Learning from substitutions: a nanobody against the Stage 0 sporulation protein A homolog

The target is the Stage 0 sporulation protein A homolog from Bacteria, and the binder is a nanobody.

Target sequence: MKNGPTSLIIIVEDSPEDFDTTLRAFKKAGMKNNILRFEMGDECLDYLMGRGEYEGKRNELPGLIMLDLNLPGTGGKDVLKIIKSDVNLKKIPVVVLTTSNDLRDIENCYQLGANSYIQKPVSFEGFTLAIKKLKEYWFEIAILPTQG

Starting nanobody sequence: DVQLVESGGGLVQPGGSLRLSCAASGRISSSDTIGWFRQAPGKEREFVVAIRKSVIRIDAVSLEGRFTISRDNAKNTVYLQINSLRPEDTAVYYCASAEPKTGPLSTKPEDYDYWGQGTLVTVSS

Here is the predicted structure of the unmutated complex.
Amino acid sequence: MKNGPTSLIIIVEDSPEDFDTTLRAFKKAGMKNNILRFEMGDECLDYLMGRGEYEGKRNELPGLIMLDLNLPGTGGKDVLKIIKSDVNLKKIPVVVLTTSNDLRDIENCYQLGANSYIQKPVSFEGFTLAIKKLKEYWFEIAILPTQG
Amino acid sequence: DVQLVESGGGLVQPGGSLRLSCAASGRISSSDTIGWFRQAPGKEREFVVAIRKSVIRIDAVSLEGRFTISRDNAKNTVYLQINSLRPEDTAVYYCASAEPKTGPLSTKPEDYDYWGQGTLVTVSS
Repeated sequence: MKNGPTSLIIIVEDSPEDFDTTLRAFKKAGMKNNILRFEMGDECLDYLMGRGEYEGKRNELPGLIMLDLNLPGTGGKDVLKIIKSDVNLKKIPVVVLTTSNDLRDIENCYQLGANSYIQKPVSFEGFTLAIKKLKEYWFEIAILPTQG
Repeated sequence: DVQLVESGGGLVQPGGSLRLSCAASGRISSSDTIGWFRQAPGKEREFVVAIRKSVIRIDAVSLEGRFTISRDNAKNTVYLQINSLRPEDTAVYYCASAEPKTGPLSTKPEDYDYWGQGTLVTVSS
């Protein structure tokens, strides 16, 4: 089962500080999942698609991807578009993290197939609550409709 | 072949820190996965953390933010920094390597091809 308590979660985040904050929020929310962290969108895509140094390998697919839009190199929106265009990857839930408060950016992410959106910066308490809801939604409860 | 030699274990007080080293030699590159496992008395060997290039895999126990892995490619050495040590961290710590093939950054011991002898970490109570 991809979305169990031991499901892999991929985090694509180039900031060590933001990654540490995410880990602390995961701990406080009681997340038990293994974490695979990429600093670069290209490396994440290579892992997911079996390209480059991951060629010829059956890589464990995640039950959830947390994707920062502000990445060096290949931008987060392009990563999202590629994931959601792939027949084997498009079913993986993607939660987008962004500093943007521009409604057009948010709407664009949903049009590209993002499953949820978390705006940065958010208080640690607010972030922890969001993570707790992700835990309940994606790892403890069956698929629930997302309405906007 | 790959040889791995762990060092840096020892006796520490709770709250202390240790830096474990895994020196690798032989046919190994940054494309190989280097993982850290540990085995407490009477328990199975469990995954702690792994690195391949700049990519890091962490299991739930590492989510406490106390374990940090890093790599010095010039020395072919991987480090495991353990902070805020607790008595339950007492274990033999092993480094292991896996060539780039199906299952990189695996948490399963059987996916790793080469193993060091281990280094003992004892946290007094």

Nothing here was tested at the bench: the structures and the effects on binding alike are a model's predictions.

The first step made three substitutions in the starting design: R52Y and S54L in CDR2, and T107A in CDR3. The binder's Arg52 paired its charge with the target's Glu53, hydrogen-bonded to that residue's backbone and to the target's Tyr54, and lay against Tyr54. Ser54 only grazed the target's Glu39 and Glu43, and Thr107 its Asn34. The set was predicted to be harmful, so the starting design remained the working design. The model could not place the new side chains with confidence. Tyrosine has no positive charge to offer Glu53, which may be part of the reason, but three changes came together.

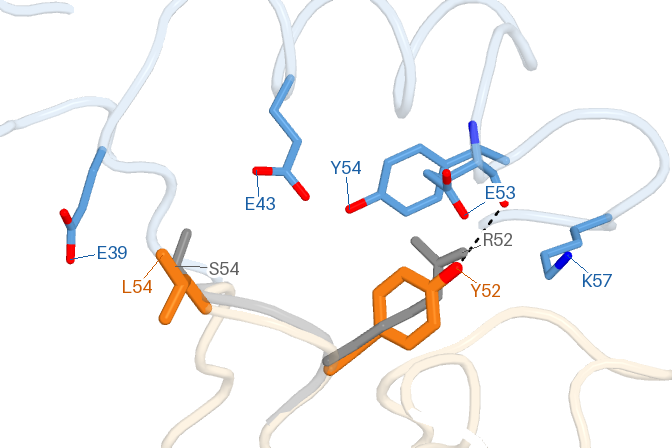
Close-up of R52Y and S54L, with the old side chains in gray, the new ones in orange and the target's Glu39, Glu43, Glu53, Tyr54 and Lys57 in blue. Throughout, dashed lines are the polar contacts of just the one model drawn; a bond that most other predictions lack is treated as absent in the text.

The second step combined I58Y and D59S in CDR2 with P104Y in CDR3. The binder's Ile58 sat against the target's Phe19 and Ile35 and shared a backbone-to-backbone hydrogen bond with Ile35. Asp59 brushed the target's Asn34, while Pro104 covered part of its Tyr54 and Lys57. This combination, too, was predicted to be harmful, and the working design did not change. No reliable position emerged for any of the three new residues, so the contacts cannot say which one was at fault.

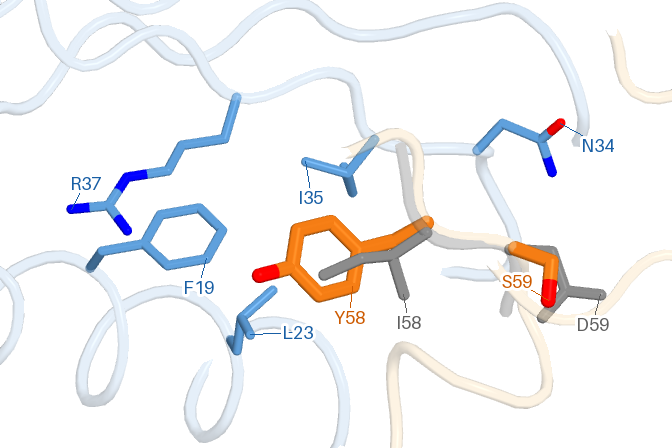
Close-up of I58Y and D59S, with the target's Phe19, Leu23, Asn34, Ile35 and Arg37.

Next came R57P in CDR2 with T102A and G103P in CDR3. The binder's Arg57 hydrogen-bonded to the target's Asn34, rested on its Leu36 and formed a salt bridge with its Glu60. Thr102 and Gly103 were on the fringe, lightly touching the loop around the target's Lys57. The model expected harm, and the substitutions were dropped. It gave no trustworthy placement for them. Proline's short, rigid side chain cannot reach as arginine's does, a possible reason at position 57, though the other two changes cloud the case.

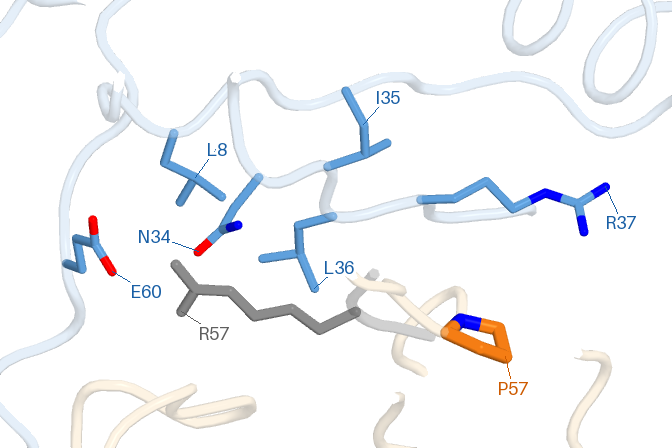
Close-up of R57P, the variant laid onto the earlier design's pose, with the target's Leu8, Asn34, Ile35, Leu36, Arg37 and Glu60.

The fourth step returned to the binder's Arg57, with the same three partners on the target, and made R57M alongside P100E and T102E in CDR3. Pro100 gave a backbone hydrogen bond to the target's Lys57, and Thr102 grazed that same lysine. The trio was predicted to be harmful, leaving the working design as it was. Two new acids near a lysine might look attractive on charge alone, yet the model found no dependable pose, and the contacts do not explain why.

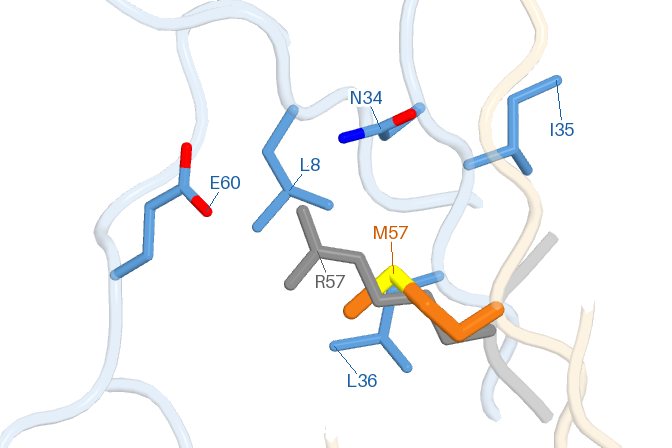
Close-up of R57M, with the target's Leu8, Asn34, Ile35, Leu36 and Glu60.

The fifth step was a single substitution, K53L in CDR2. The binder's Lys53 lay along the target's Glu53 and paired with its charge. By itself, K53L was predicted to be harmful, and lysine stayed. The leucine had no confidently modelled position. Since nothing else changed, the likely reason is simple: leucine is uncharged and cannot answer a glutamate.

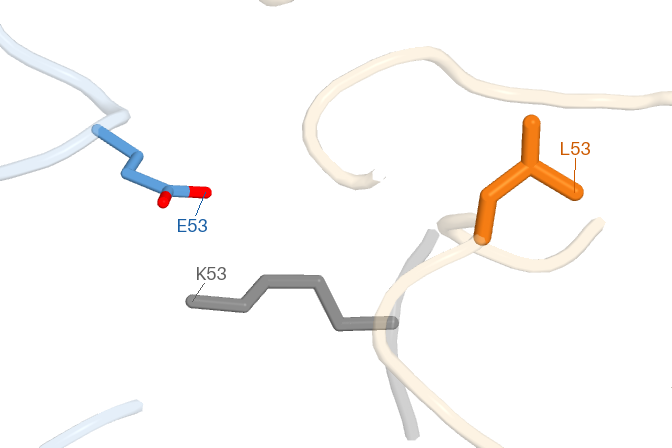
Close-up of K53L, the variant laid onto the earlier design's pose, with the target's Glu53.

The sixth step changed three CDR3 residues: A98E, T102G and P104A. The binder's Ala98 had no steady contact with the target, Thr102 skimmed its Lys57, and Pro104 lay on its Tyr54 and Lys57. Together they were predicted to be very helpful, by a large margin, and all three were carried into the working design. Glu98 now formed a salt bridge with the target's Lys57. Ala104 kept its contact with Tyr54 and gained a backbone hydrogen bond to Asn59, while Gly102 touched Lys57 and Arg58 only lightly. The new opposite-charge pair probably contributed, but the three were never separated.

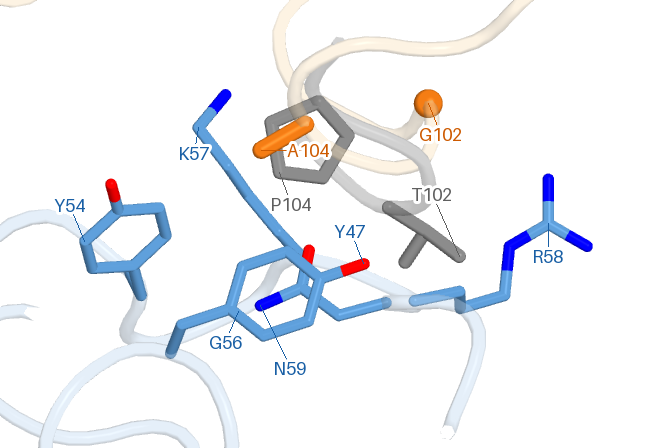
Close-up of P104A and T102G, with the target's Tyr47, Tyr54, Gly56, Lys57, Arg58 and Asn59.

The seventh step, S31D, was the only one in CDR1. The binder's Ser31 hydrogen-bonded to the target's Glu53. The lone substitution was predicted to be harmful, and serine was kept. Asp31 ended up close to Glu53, and the binder's Ile58 lost its contact with the target's Leu23. Two negative charges side by side repel, which is the likely reason.

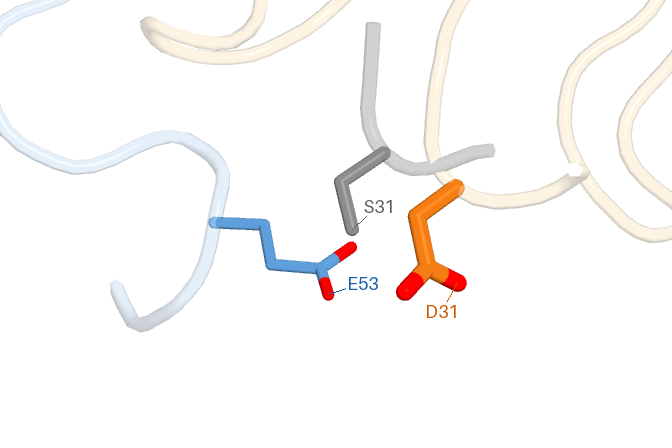
Close-up of S31D, with the target's Glu53.

The eighth step joined K53R, S54T and R57L in CDR2 with G103P in CDR3. The binder's Lys53 paired with the target's Glu53, and Ser54 grazed its Arg37, Glu39 and Glu43. Arg57 held Asn34 and Glu60, and Gly103 brushed Arg58 and Asn59. The group was predicted to be helpful, and the working design took on all four. Arg53 now met both Glu43 and Glu53, and Leu57 gave up its polar partners to rest on the target's Leu36. Thr54 and Pro103 touched what their predecessors had. Ala104 regained contact with the target's Lys57, while Arg52 lost its hydrogen bond to Tyr54. Keeping a positive charge at position 53 fits the result, though no one change can claim it.

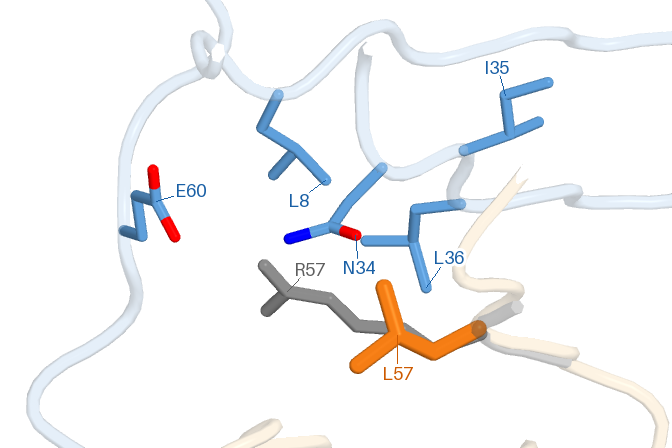
Close-up of R57L, with the target's Leu8, Asn34, Ile35, Leu36 and Glu60.

The ninth step tried I58Y alone. In the working design, the binder's Ile58 touched the target's Leu23 and shared a backbone-to-backbone hydrogen bond with its Ile35. The substitution was predicted to be helpful and was carried forward. Tyr58 kept that bond and covered Phe19, Leu23 and Ile35. Leu63 also reached Ile35, although Ala60, Val61 and Glu64 each lost a contact. A larger aromatic ring probably covers this greasy patch better. The second step's failure therefore need not be blamed on tyrosine here.

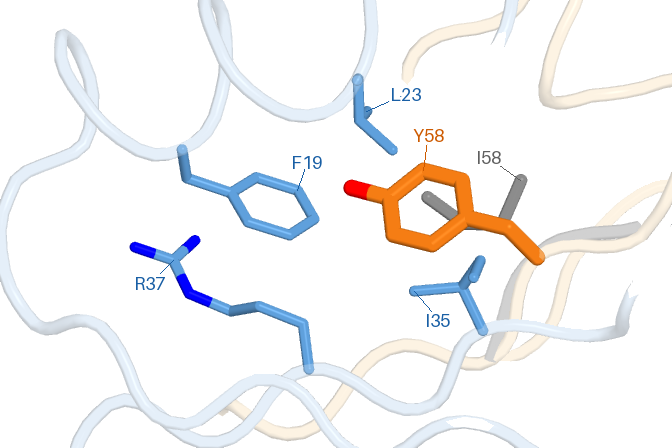
Close-up of I58Y, with the target's Phe19, Leu23, Ile35 and Arg37.

Step ten made R53N, V55L and L57Y in CDR2, plus P100E in CDR3. The binder's Arg53 formed a salt bridge with the target's Glu43. Val55 sat against Leu36, Phe38 and Glu43, Leu57 against Leu36, and Pro100 just touched Lys57. The set was predicted to be very harmful, and the working design stood. None of the four could be placed with confidence. Asparagine has no charge to offer Glu43, a likely part of a loss that cannot be divided among them.

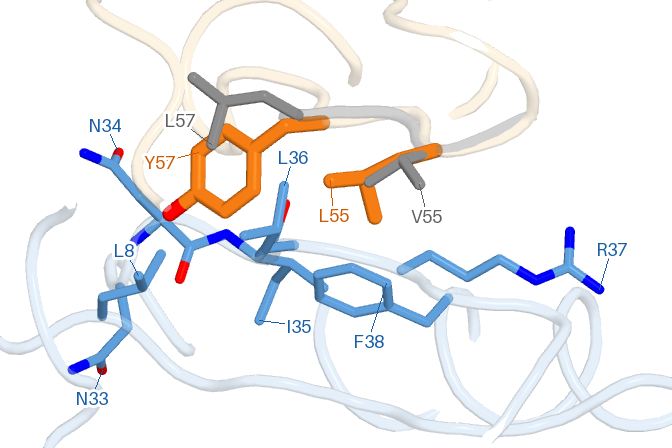
Close-up of V55L and L57Y, the variant laid onto the earlier design's pose, with the target's Leu8, Asn33, Asn34, Ile35, Leu36, Arg37 and Phe38.

Step eleven brought Y58W and D59P in CDR2 together with E98D and G102N in CDR3. The binder's Tyr58 covered the target's Phe19, Leu23 and Ile35, and Asp59 skimmed Asn34. Glu98 paired with Lys57, to which Gly102 also gave a backbone hydrogen bond. The combination was predicted to be very harmful and was set aside. Yet much survived: Asp98 kept the salt bridge, Asn102 the backbone bond, and Trp58 its backbone link to Ile35. Trp58 did lose its side-chain contact with Leu23 and Ile35, but that alone hardly explains so large a drop.

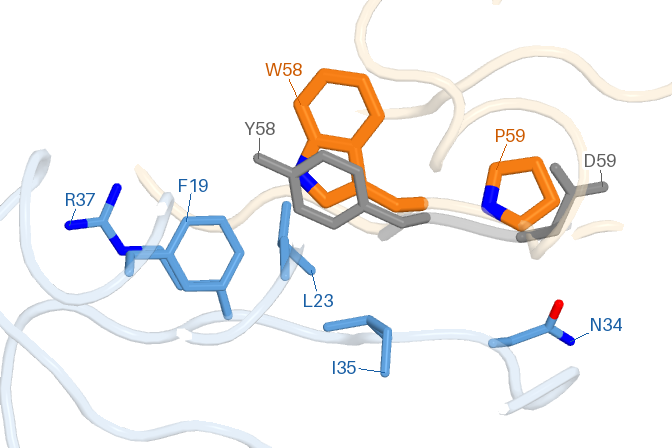
Close-up of Y58W and D59P, with the target's Phe19, Leu23, Asn34, Ile35 and Arg37.

Step twelve paired D59S in CDR2 with E99V and L105I in CDR3. The binder's Asp59 lightly touched the target's Asn34, Glu99 gave a backbone hydrogen bond to Lys57, and Leu105 rested on Leu36. The model called the trio very harmful, and the working design was unchanged. No new residue had a settled pose. The old contacts do not show which change mattered most.

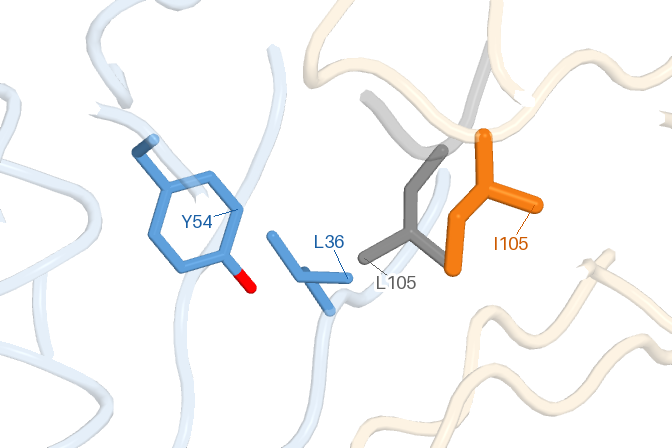
Close-up of L105I, with the target's Leu36 and Tyr54.

Step thirteen made R52M, V55E and Y58N in CDR2 and A104E in CDR3. The binder's Arg52 hydrogen-bonded to the backbone of the target's Glu53 and lay on Tyr54, though near the like charge of Lys57. Val55 touched Leu36, Phe38 and Glu43, and Tyr58 covered Phe19, Leu23 and Ile35. Ala104 contacted Tyr54 and Lys57, with a backbone hydrogen bond to Asn59. All four together were predicted to be very harmful, and none was kept. The model lost confidence in every one. An acid at position 55 would face greasy side chains and another acid, a plausible contributor.

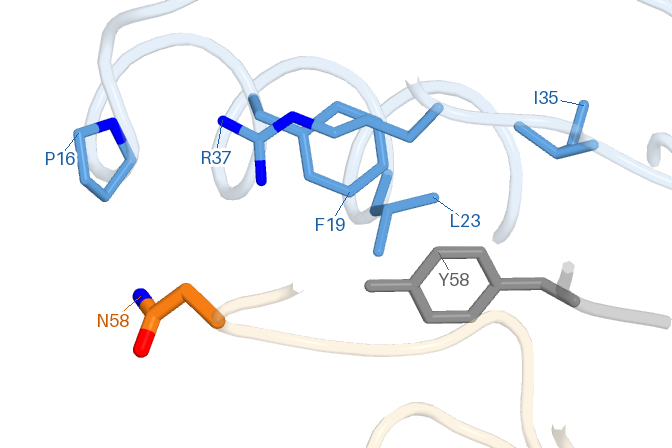
Close-up of Y58N, the variant laid onto the earlier design's pose, with the target's Pro16, Phe19, Leu23, Ile35 and Arg37.

Step fourteen was one small change, L57I. The binder's Leu57 rested on the target's Leu36. Small as it looks, it was predicted to be very harmful, and leucine stayed. Ile57 only skimmed Ile35 and Leu36, and the salt bridge between Glu98 and the target's Lys57 disappeared, despite new contacts from Arg52 and Leu63. The two side chains are equally greasy, so shape is the likely difference.

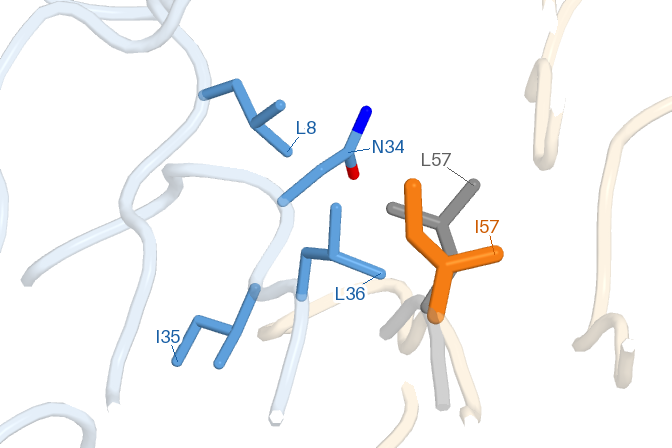
Close-up of L57I, with the target's Leu8, Asn34, Ile35 and Leu36.

Step fifteen tested T54I alone. The binder's Thr54 lightly touched the target's Arg37, Glu39 and Glu43. This substitution was predicted to be harmful, and threonine remained. Ile54 settled against Glu39, and Leu63 gained Leu23. More contact did not mean a better prediction, perhaps because a greasy side chain suits a charged neighbor poorly.

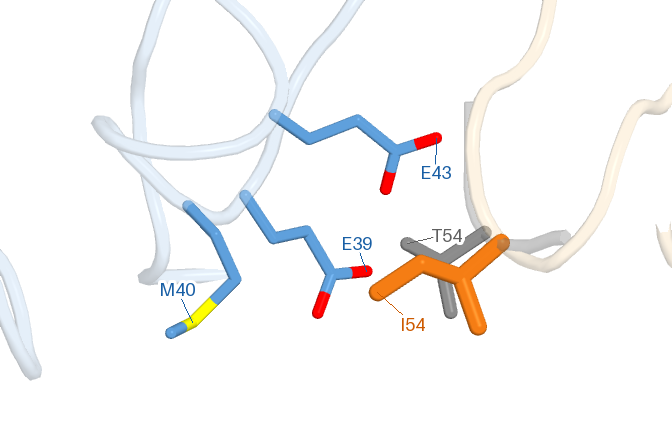
Close-up of T54I, with the target's Glu39, Met40 and Glu43.

Step sixteen made L57V and Y58V in CDR2 and A104R in CDR3. The binder's Leu57 rested on the target's Leu36, Tyr58 covered Phe19, Leu23 and Ile35, and Ala104 touched Tyr54 and Lys57 and bonded through its backbone to Asn59. The trio was predicted to be very harmful and was rejected. No confident placement was found. Valine is smaller than either residue it replaced, so lost coverage is one likely factor.

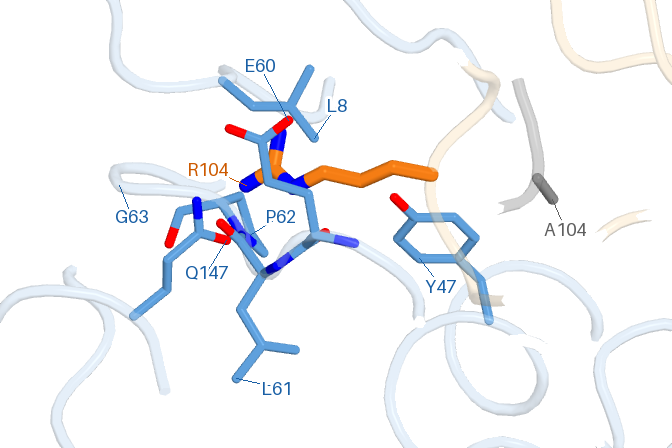
Close-up of A104R, the variant laid onto the earlier design's pose, with the target's Leu8, Tyr47, Glu60, Leu61, Pro62, Gly63 and Gln147.

Step seventeen combined V55Y, L57F and Y58D in CDR2 with L105I in CDR3. The binder's Val55 touched the target's Leu36, Phe38 and Glu43, Leu57 and Leu105 both met Leu36, and Tyr58 covered Phe19, Leu23 and Ile35. The set was predicted to be very harmful, and the working design held. Again the poses were unreliable. A charged aspartate in place of Tyr58 suits that greasy patch badly, though the other changes may share the blame.

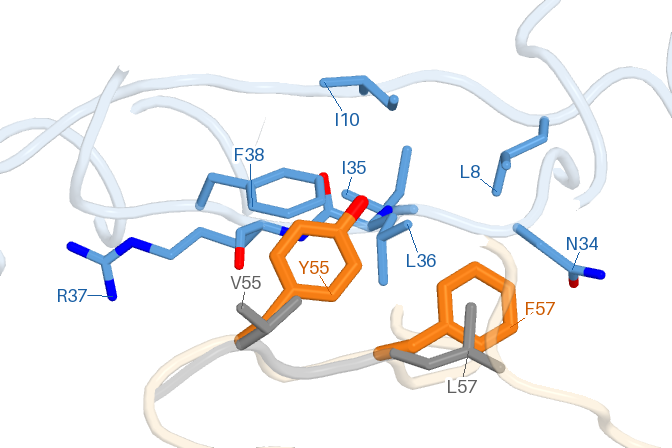
Close-up of V55Y and L57F, the variant laid onto the earlier design's pose, with the target's Leu8, Ile10, Asn34, Ile35, Leu36, Arg37 and Phe38.

The best design overall was the one reached with I58Y at the ninth step, predicted to be far better than the start.

Final nanobody sequence: DVQLVESGGGLVQPGGSLRLSCAASGRISSSDTIGWFRQAPGKEREFVVAIRRTVILYDAVSLEGRFTISRDNAKNTVYLQINSLRPEDTAVYYCASEEPKGPALSTKPEDYDYWGQGTLVTVSS

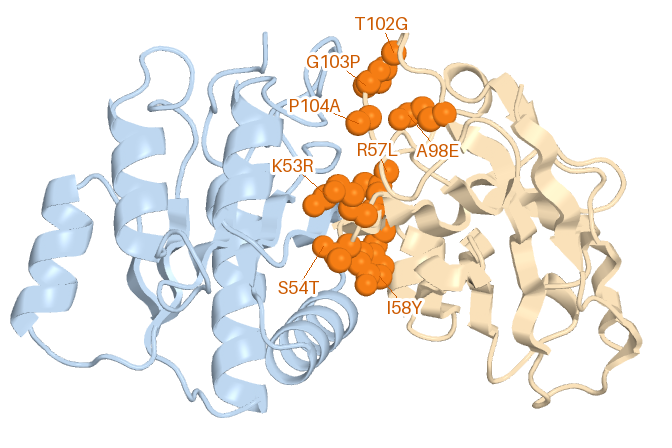
The whole final complex, with the target in pale blue, the binder in pale orange and the side chains that differ from the start as orange spheres.

What does this target want from a binder? In CDR2, the predictions favor a positive charge at position 53, facing the target's Glu43 and Glu53; leucine alone was predicted to fail there. They favor leucine at 57, against the target's Leu36, over isoleucine, and tyrosine at 58, over Phe19, Leu23 and Ile35, rather than isoleucine. At 54, a small polar residue is favored over isoleucine. Keeping Arg52, Val55 and Leu105 also looks prudent, though their replacements were tried only in groups. In CDR1, Ser31 is favored over an acid beside Glu53.

In CDR3, the predictions favor Glu98 opposite the target's Lys57, with glycine at 102 and alanine at 104, but those three arrived together and their shares are unknown. What to avoid follows from the same map: acids near Glu43 and Glu53, the loss of positive charge that faces them, and charged or undersized side chains over the greasy patch. An added contact is no guarantee of a better prediction, and a kept one is no guarantee against a worse one.